# Substitutions in a minibinder against a DUF1223 domain-containing protein

The target was a DUF1223 domain-containing protein from Gammaproteobacteria.

Target sequence: MTSVHAVLAAAAALWAAAAAAETITLESPLEQVAVLELYTSHGCNSCPPADAWLRGLTAHPALWRELVPLSFHVDYWDRLGWPDRFARADFSRRQRDYQHSGGIDTVYTPGFVLNGREWRGWFRRAEPAFALGPAVGRLAITVTVGETATVTFRPQGEHDSLQAQFAVLGFGLSSPIGGGENAGKDLREDFVVLGMTQGAAVAGTAVMEWRLPWPQLKDGPAARHGIAAWVSAPGDPRPLQAVGGWLP

Starting minibinder: MIKFRIIKYKDGYALFGEVLDENGNILDRSFHGIAEDEEELKKLIELVIEFHPEYADVKEIEIVEV

Every structure and binding outcome here is a computed prediction, with no laboratory measurement behind it.

## Round 1: E to M at position 50

Replacing E50 with M made the modelled interaction much weaker. In the binder's helix, E50 had formed a salt bridge with the target's R120. Methionine cannot supply that charge, but the variant could not be placed reliably on the target, so it was unclear whether the missing bridge was to blame. The starting design remained the parent sequence.

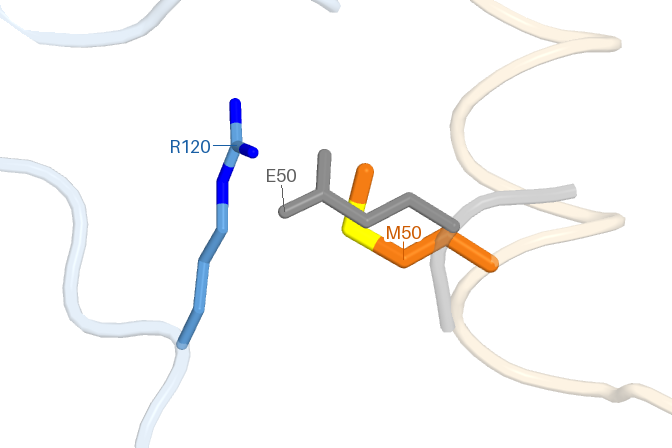
E to M at position 50 near R120, with the old side chain in gray, the new one in orange and target residues in blue. Each close-up shows one of several predicted models, with close polar atoms joined by dashes; the text follows the consensus of the predictions, so the two can differ.

## Round 2: Y to H at position 9

Histidine in place of Y9 left predicted binding about the same and was not kept. On the binder's first strand, Y9 had rested against the target's R79, while the smaller histidine found no lasting partner. Elsewhere the binder gained hydrogen bonds to the target's N45 and G43 but lost contacts with W82 and T106, along with the R120 salt bridge. These shifts may have offset one another.

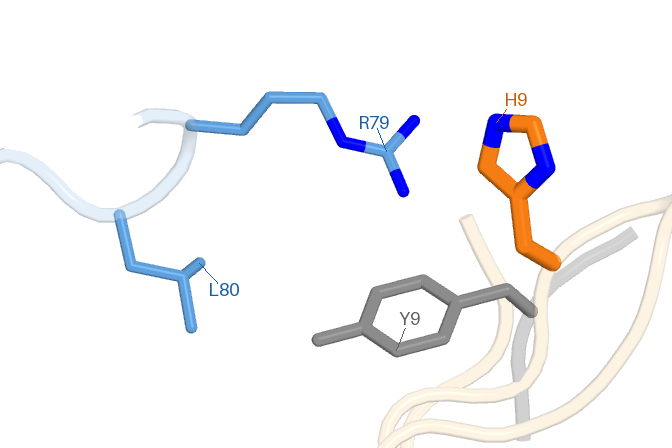
Y to H at position 9, with the target's R79 and L80.

## Round 3: I to L at position 34

Swapping I34 for L gave a far poorer predicted binder and was rejected. From the third strand, I34 had nestled against the target's Y76, W77 and V107, and its backbone had hydrogen-bonded to that of V107. The variant had no dependable bound structure. Isoleucine branches closer to the backbone than leucine and favors strands, so its shape may have suited both the pairing and the hydrophobic patch.

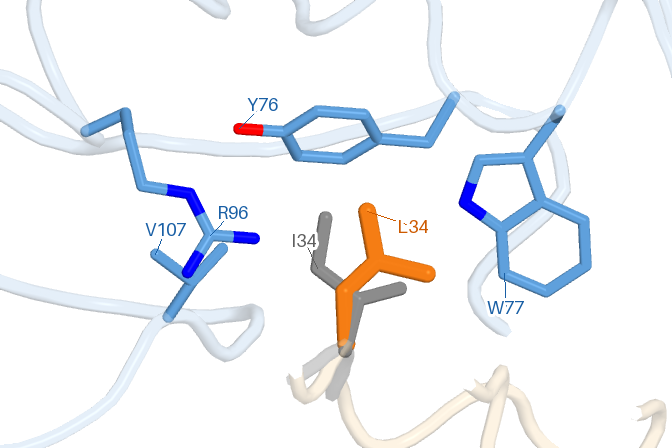
I to L at position 34, with the target's Y76, W77, R96 and V107.

## Round 4: H to Y at position 52

With Y in place of H52, the modelled interaction got stronger. Both residues lay against the target's F123 from a binder loop, and the larger tyrosine ring plausibly made a better aromatic partner. The binder's Y9 lost touch with the target's R79, but the variant still became the parent sequence.

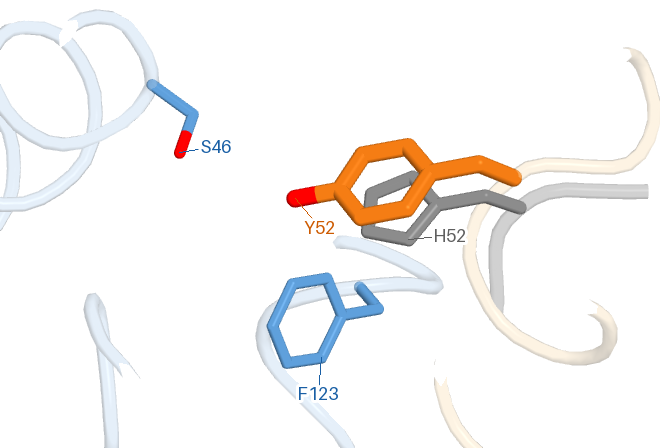
H to Y at position 52, with the target's S46 and F123.

## Round 5: S to D at position 30 and F to L at position 51

Together, D30 and L51 made a better predicted binder, and both were carried forward. On the third strand, S30 had grazed the target's N45, and D30 lightly touched N45 and S46. In the helix, L51 met the same target residues as F51: Y108, R120 and F123. The binder's F31 also reached the target's C44. Leucine may have fitted more comfortably, but this round alone could not separate the substitutions.

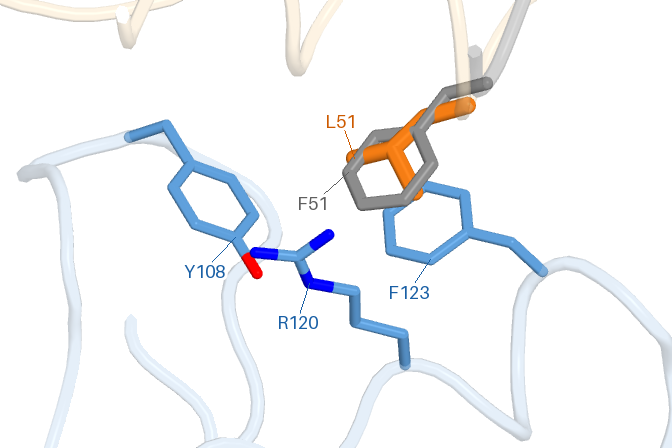
F to L at position 51, with the target's Y108, R120 and F123.

## Round 6: E to R at position 36 and L to V at position 51

The combination of R36 and V51 sharply weakened the modelled interaction, and neither was kept. The binder's loop residue E36 had made a salt bridge with the target's R96 and a hydrogen bond to H100. Arginine lost both and put a positive charge beside R96. The shorter V51 still reached the target's F123, but not Y108 or R120. Charge repulsion was a plausible cause, though it was not tested alone.

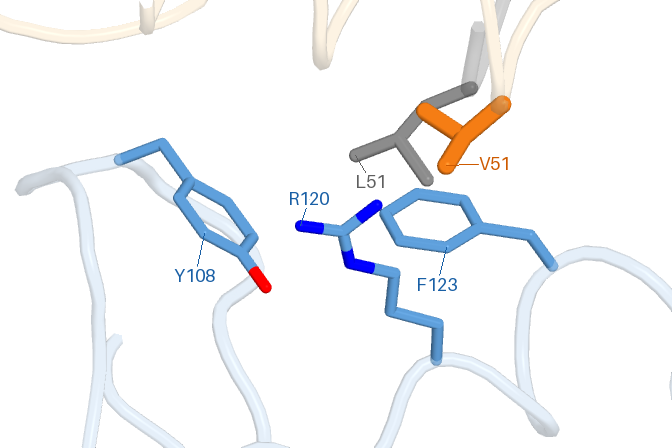
L to V at position 51, with the target's Y108, R120 and F123.

## Round 7: D to R at position 30 and L to Y at position 44

Introducing R30 and Y44 produced a much poorer predicted binder, so the parent sequence stood. D30 had skimmed the target's N45 and S46, while L44, in the helix, had leaned on the target's T106. Either larger side chain might have crowded the interface, but with no trustworthy placement of the variant, the cause stayed unresolved.

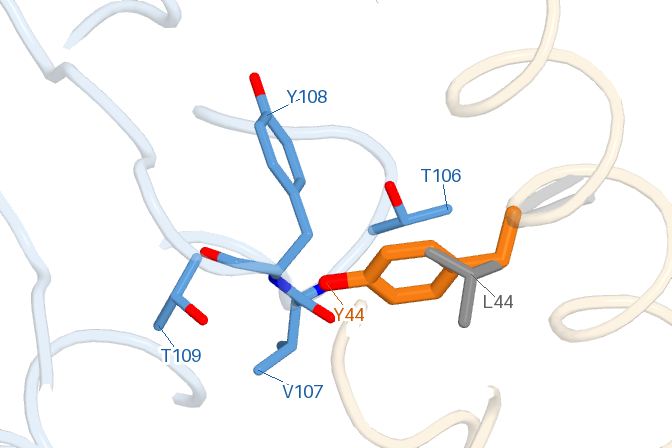
L to Y at position 44, with the variant laid onto the earlier design's pose beside the target's T106, V107, Y108 and T109.

## Round 8: R to E at position 29

Reversing the charge at position 29 made little difference to predicted binding, and R29 stayed. This third-strand residue had used its backbone to hydrogen-bond with the target's N45, which E29 only brushed. The binder's F31 also slipped away from the target's C44. Neither contact appeared essential.

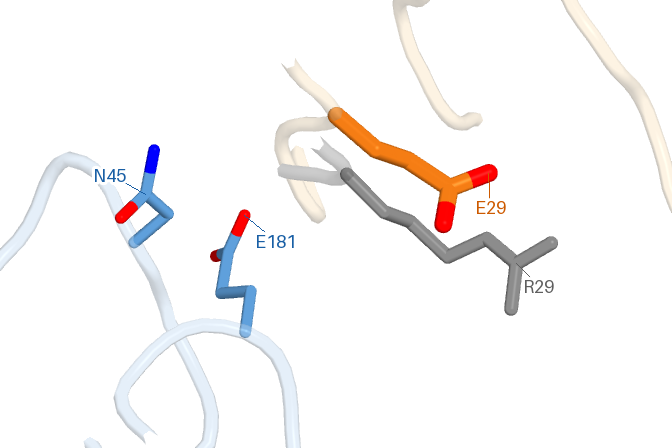
R to E at position 29, with the target's N45 and E181.

## Round 9: E to L at position 18

Leucine at position 18 left the modelled interaction essentially unchanged and was not adopted. Neither E nor L made persistent contact with the target from this spot on the second strand, which probably explained the indifference.

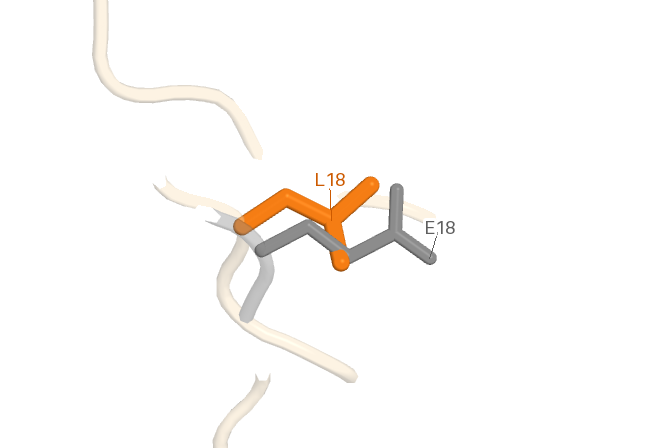
E to L at position 18, with no target residue close enough to be drawn.

## Round 10: D to S at position 30

Returning position 30 to S gave a comparable predicted binder, and the parent sequence kept D30. Serine retained a light touch on the target's N45 but not S46, and the binder's F31 lost the target's C44. Since undoing this substitution cost so little, L51 was the likelier source of the gain in round 5.

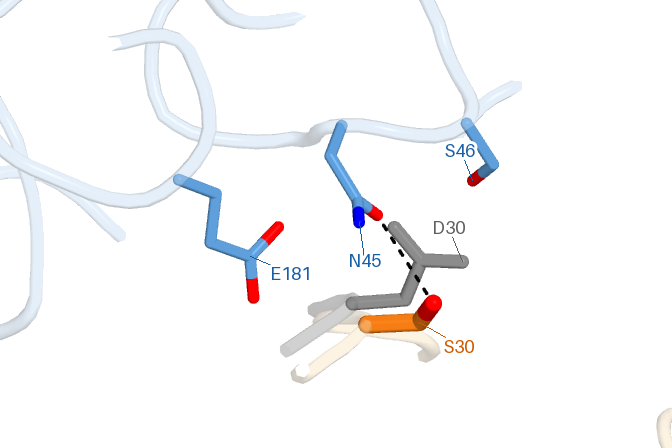
D to S at position 30, with the target's N45, S46 and E181.

## Round 11: D to S at position 28

Predicted binding held steady when D28 became S, and the substitution was set aside. On the third strand, D28 had hydrogen-bonded to the target's N45, whereas serine only skirted N45 and E181. Removing a negative charge near the target's E181 may have compensated for the lost bond.

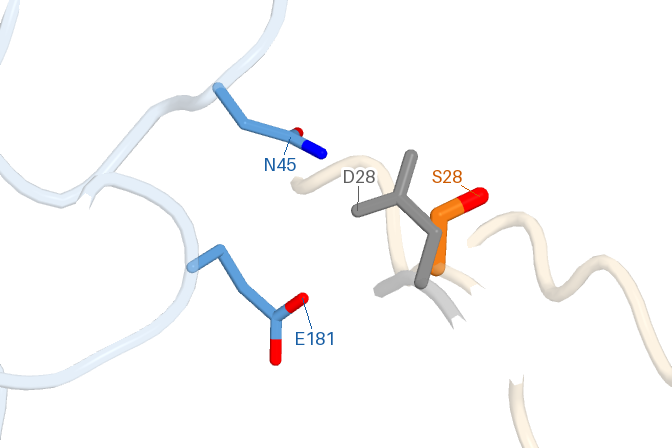
D to S at position 28, with the target's N45 and E181.

## Round 12: F to P at position 31

Proline in place of F31 strengthened the modelled interaction and entered the parent sequence. F31 had touched the target's G43, C44 and W77, and the compact proline kept C44 and W77. No added contact explained the gain. Proline restricts the backbone, so it may have held this part of the third strand in a suitable shape.

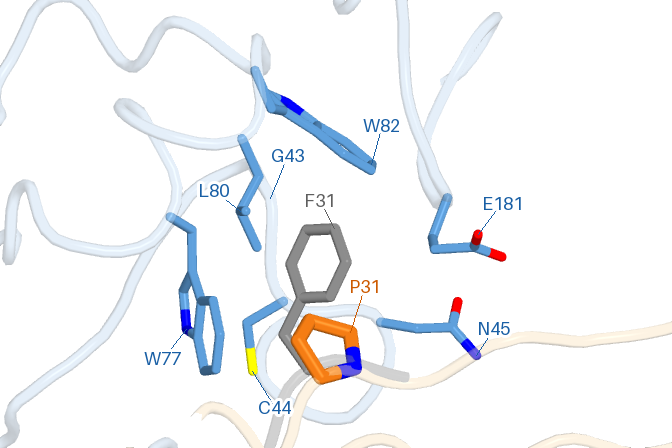
F to P at position 31, with nearby target residues including G43, C44 and W77.

## Round 13: G to F at position 33

Changing G33 to F made the predicted binder far poorer, and glycine stayed. In the third strand, G33 had sat lightly against the target's W77, V107 and Y108. Phenylalanine pressed against T106 and Y108, and the binder shifted. It gained some contacts, including a salt bridge from its R29 to the target's E181, but its F16 left the target's W77 and L80, and its P31 left C44. The ring seemed too bulky for the original arrangement.

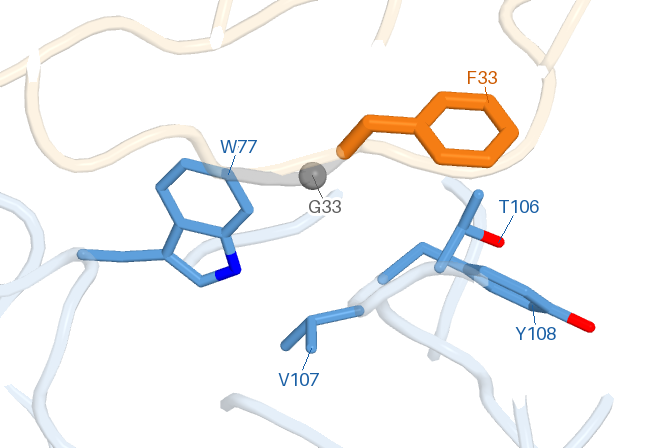
G to F at position 33, with the target's W77, T106, V107 and Y108.

## Round 14: P to R at position 31 and L to K at position 51

The modelled interaction got weaker with R31 and K51, and both were dropped. R31 lost the target's C44 but kept W77, hydrogen-bonded to the backbone of G43 and L80, and formed a salt bridge with E181. K51 held only F123 among its former target partners, and the binder's Y52 lost S46 and F123. The new polar contacts apparently did not make up for the losses, though neither substitution could be singled out.

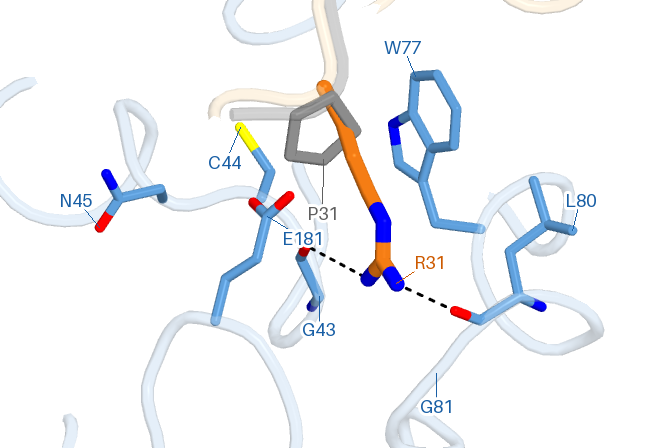
P to R at position 31, with nearby target residues including G43, C44, W77, L80 and E181.

## Round 15: A to M at position 35

Methionine at position 35 greatly weakened predicted binding and was discarded. A35, in the third strand, had just reached the target's R96. M35 made no stable target contact, and the neighboring E36 lost its hydrogen bond to the target's H100. A long side chain may have disturbed the local structure, but these modest changes did not fully explain so large a drop.

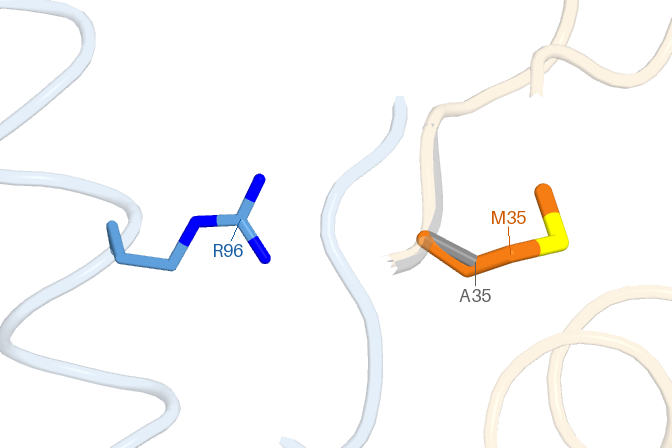
A to M at position 35, with the target's R96.

## Round 16: L to S at position 51

Shrinking L51 to S left the modelled interaction about as strong, and leucine was retained. Serine touched the target's F123 but gave up Y108 and R120. The binder's E40 gained contacts with the target's Q99 and T106, while its Y9 lost R79. Leucine's wider reach thus seemed dispensable, which pointed toward R36 as the larger problem in round 6.

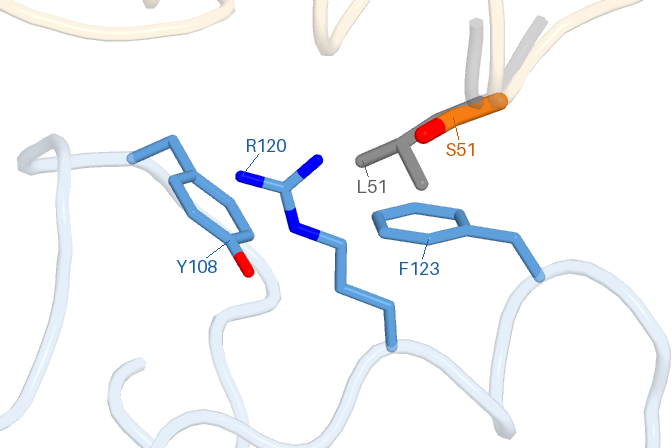
L to S at position 51, with the target's Y108, R120 and F123.

## Round 17: E to L at position 50

With L replacing E50, the variant was neither a better nor a poorer predicted binder, and it was not kept. Salt bridges to the target's R120 and R124 gave way to glancing contacts. The bridges were therefore not required in this parent sequence. The drop in round 1 may have reflected methionine itself or the earlier design's other residues.

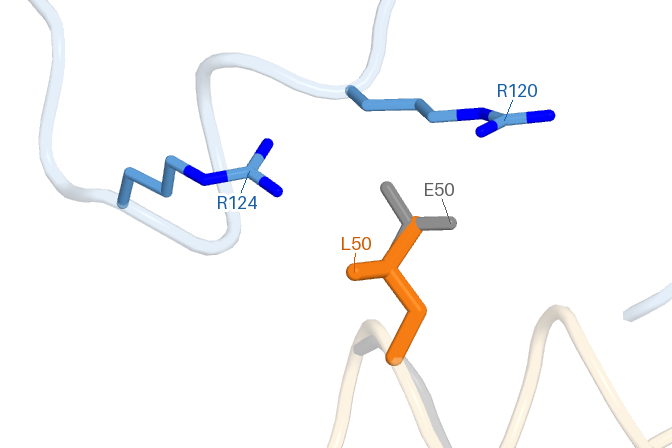
E to L at position 50, with the target's R120 and R124.

## Round 18: E to D at position 36 and L to D at position 47

Aspartates at positions 36 and 47 left predicted binding roughly level, and the parent sequence was unchanged. The shorter D36 lost its hold on the target's R96 and H100. In the helix, D47 traded leucine's packing against the target's Y108 and R120 for a hydrogen bond to T106 and a salt bridge with R120. The binder's E40 also hydrogen-bonded to the target's Q99. Gains and losses may have balanced.

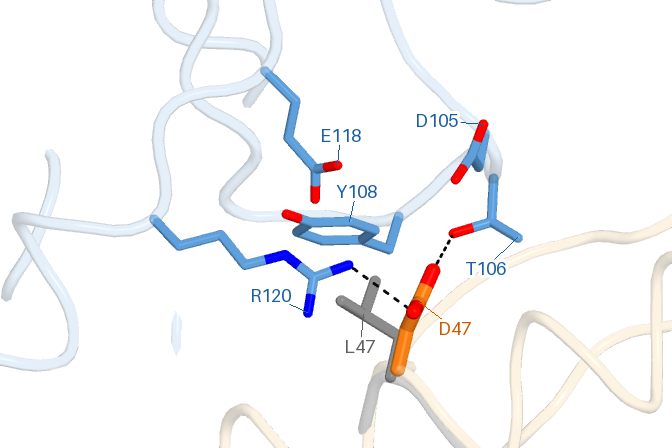
L to D at position 47, with the target's D105, T106, Y108, E118 and R120.

## The final design

The best design came from round 12 and carried S to D at position 30, F to P at position 31, F to L at position 51 and H to Y at position 52. It was a far better predicted binder than the start, with a confidently modelled interface.

Final sequence: MIKFRIIKYKDGYALFGEVLDENGNILDRDPHGIAEDEEELKKLIELVIELYPEYADVKEIEIVEV

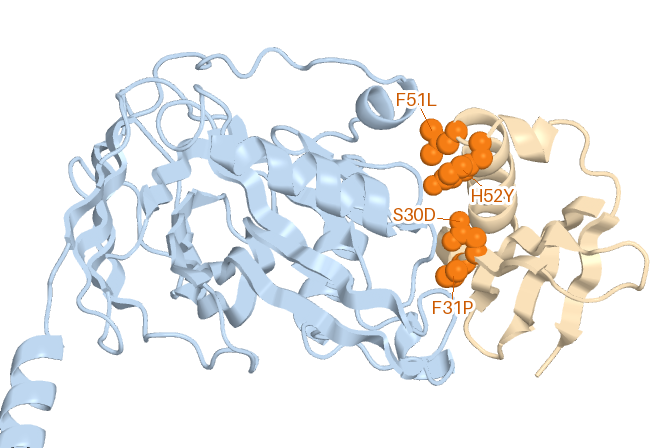
The whole final complex, with the target in pale blue, the binder in pale orange and the side chains that differ from the start as orange spheres.

## What the predictions favor against this target

The predictions favored a closely fitted third strand, with the backbones of the binder's H32 and I34 paired to the target's T109 and V107. Isoleucine suited position 34, against the target's Y76, W77 and V107, where even leucine fared badly. Proline was preferred at position 31, and the binder's F16 covered the target's W77 and L80. Positions 33 and 35 did best staying small, as G and A.

Near the target's F123, the models favored tyrosine at binder position 52, which also hydrogen-bonded to the target's S46 in the final complex. Leucine appeared preferable to phenylalanine at position 51, though serine was tolerated.

Acidic binder residues faced the target's arginines, with E36 and E40 at R96, and E50 at R120 and R124. Some of these salt bridges could be lost without a predicted penalty. The clearest things to avoid were bulk at positions 33 and 35 and leucine at 34, with less certain warnings against methionine at 50, the pairing of R30 with Y44, and a positive charge facing the target's R96.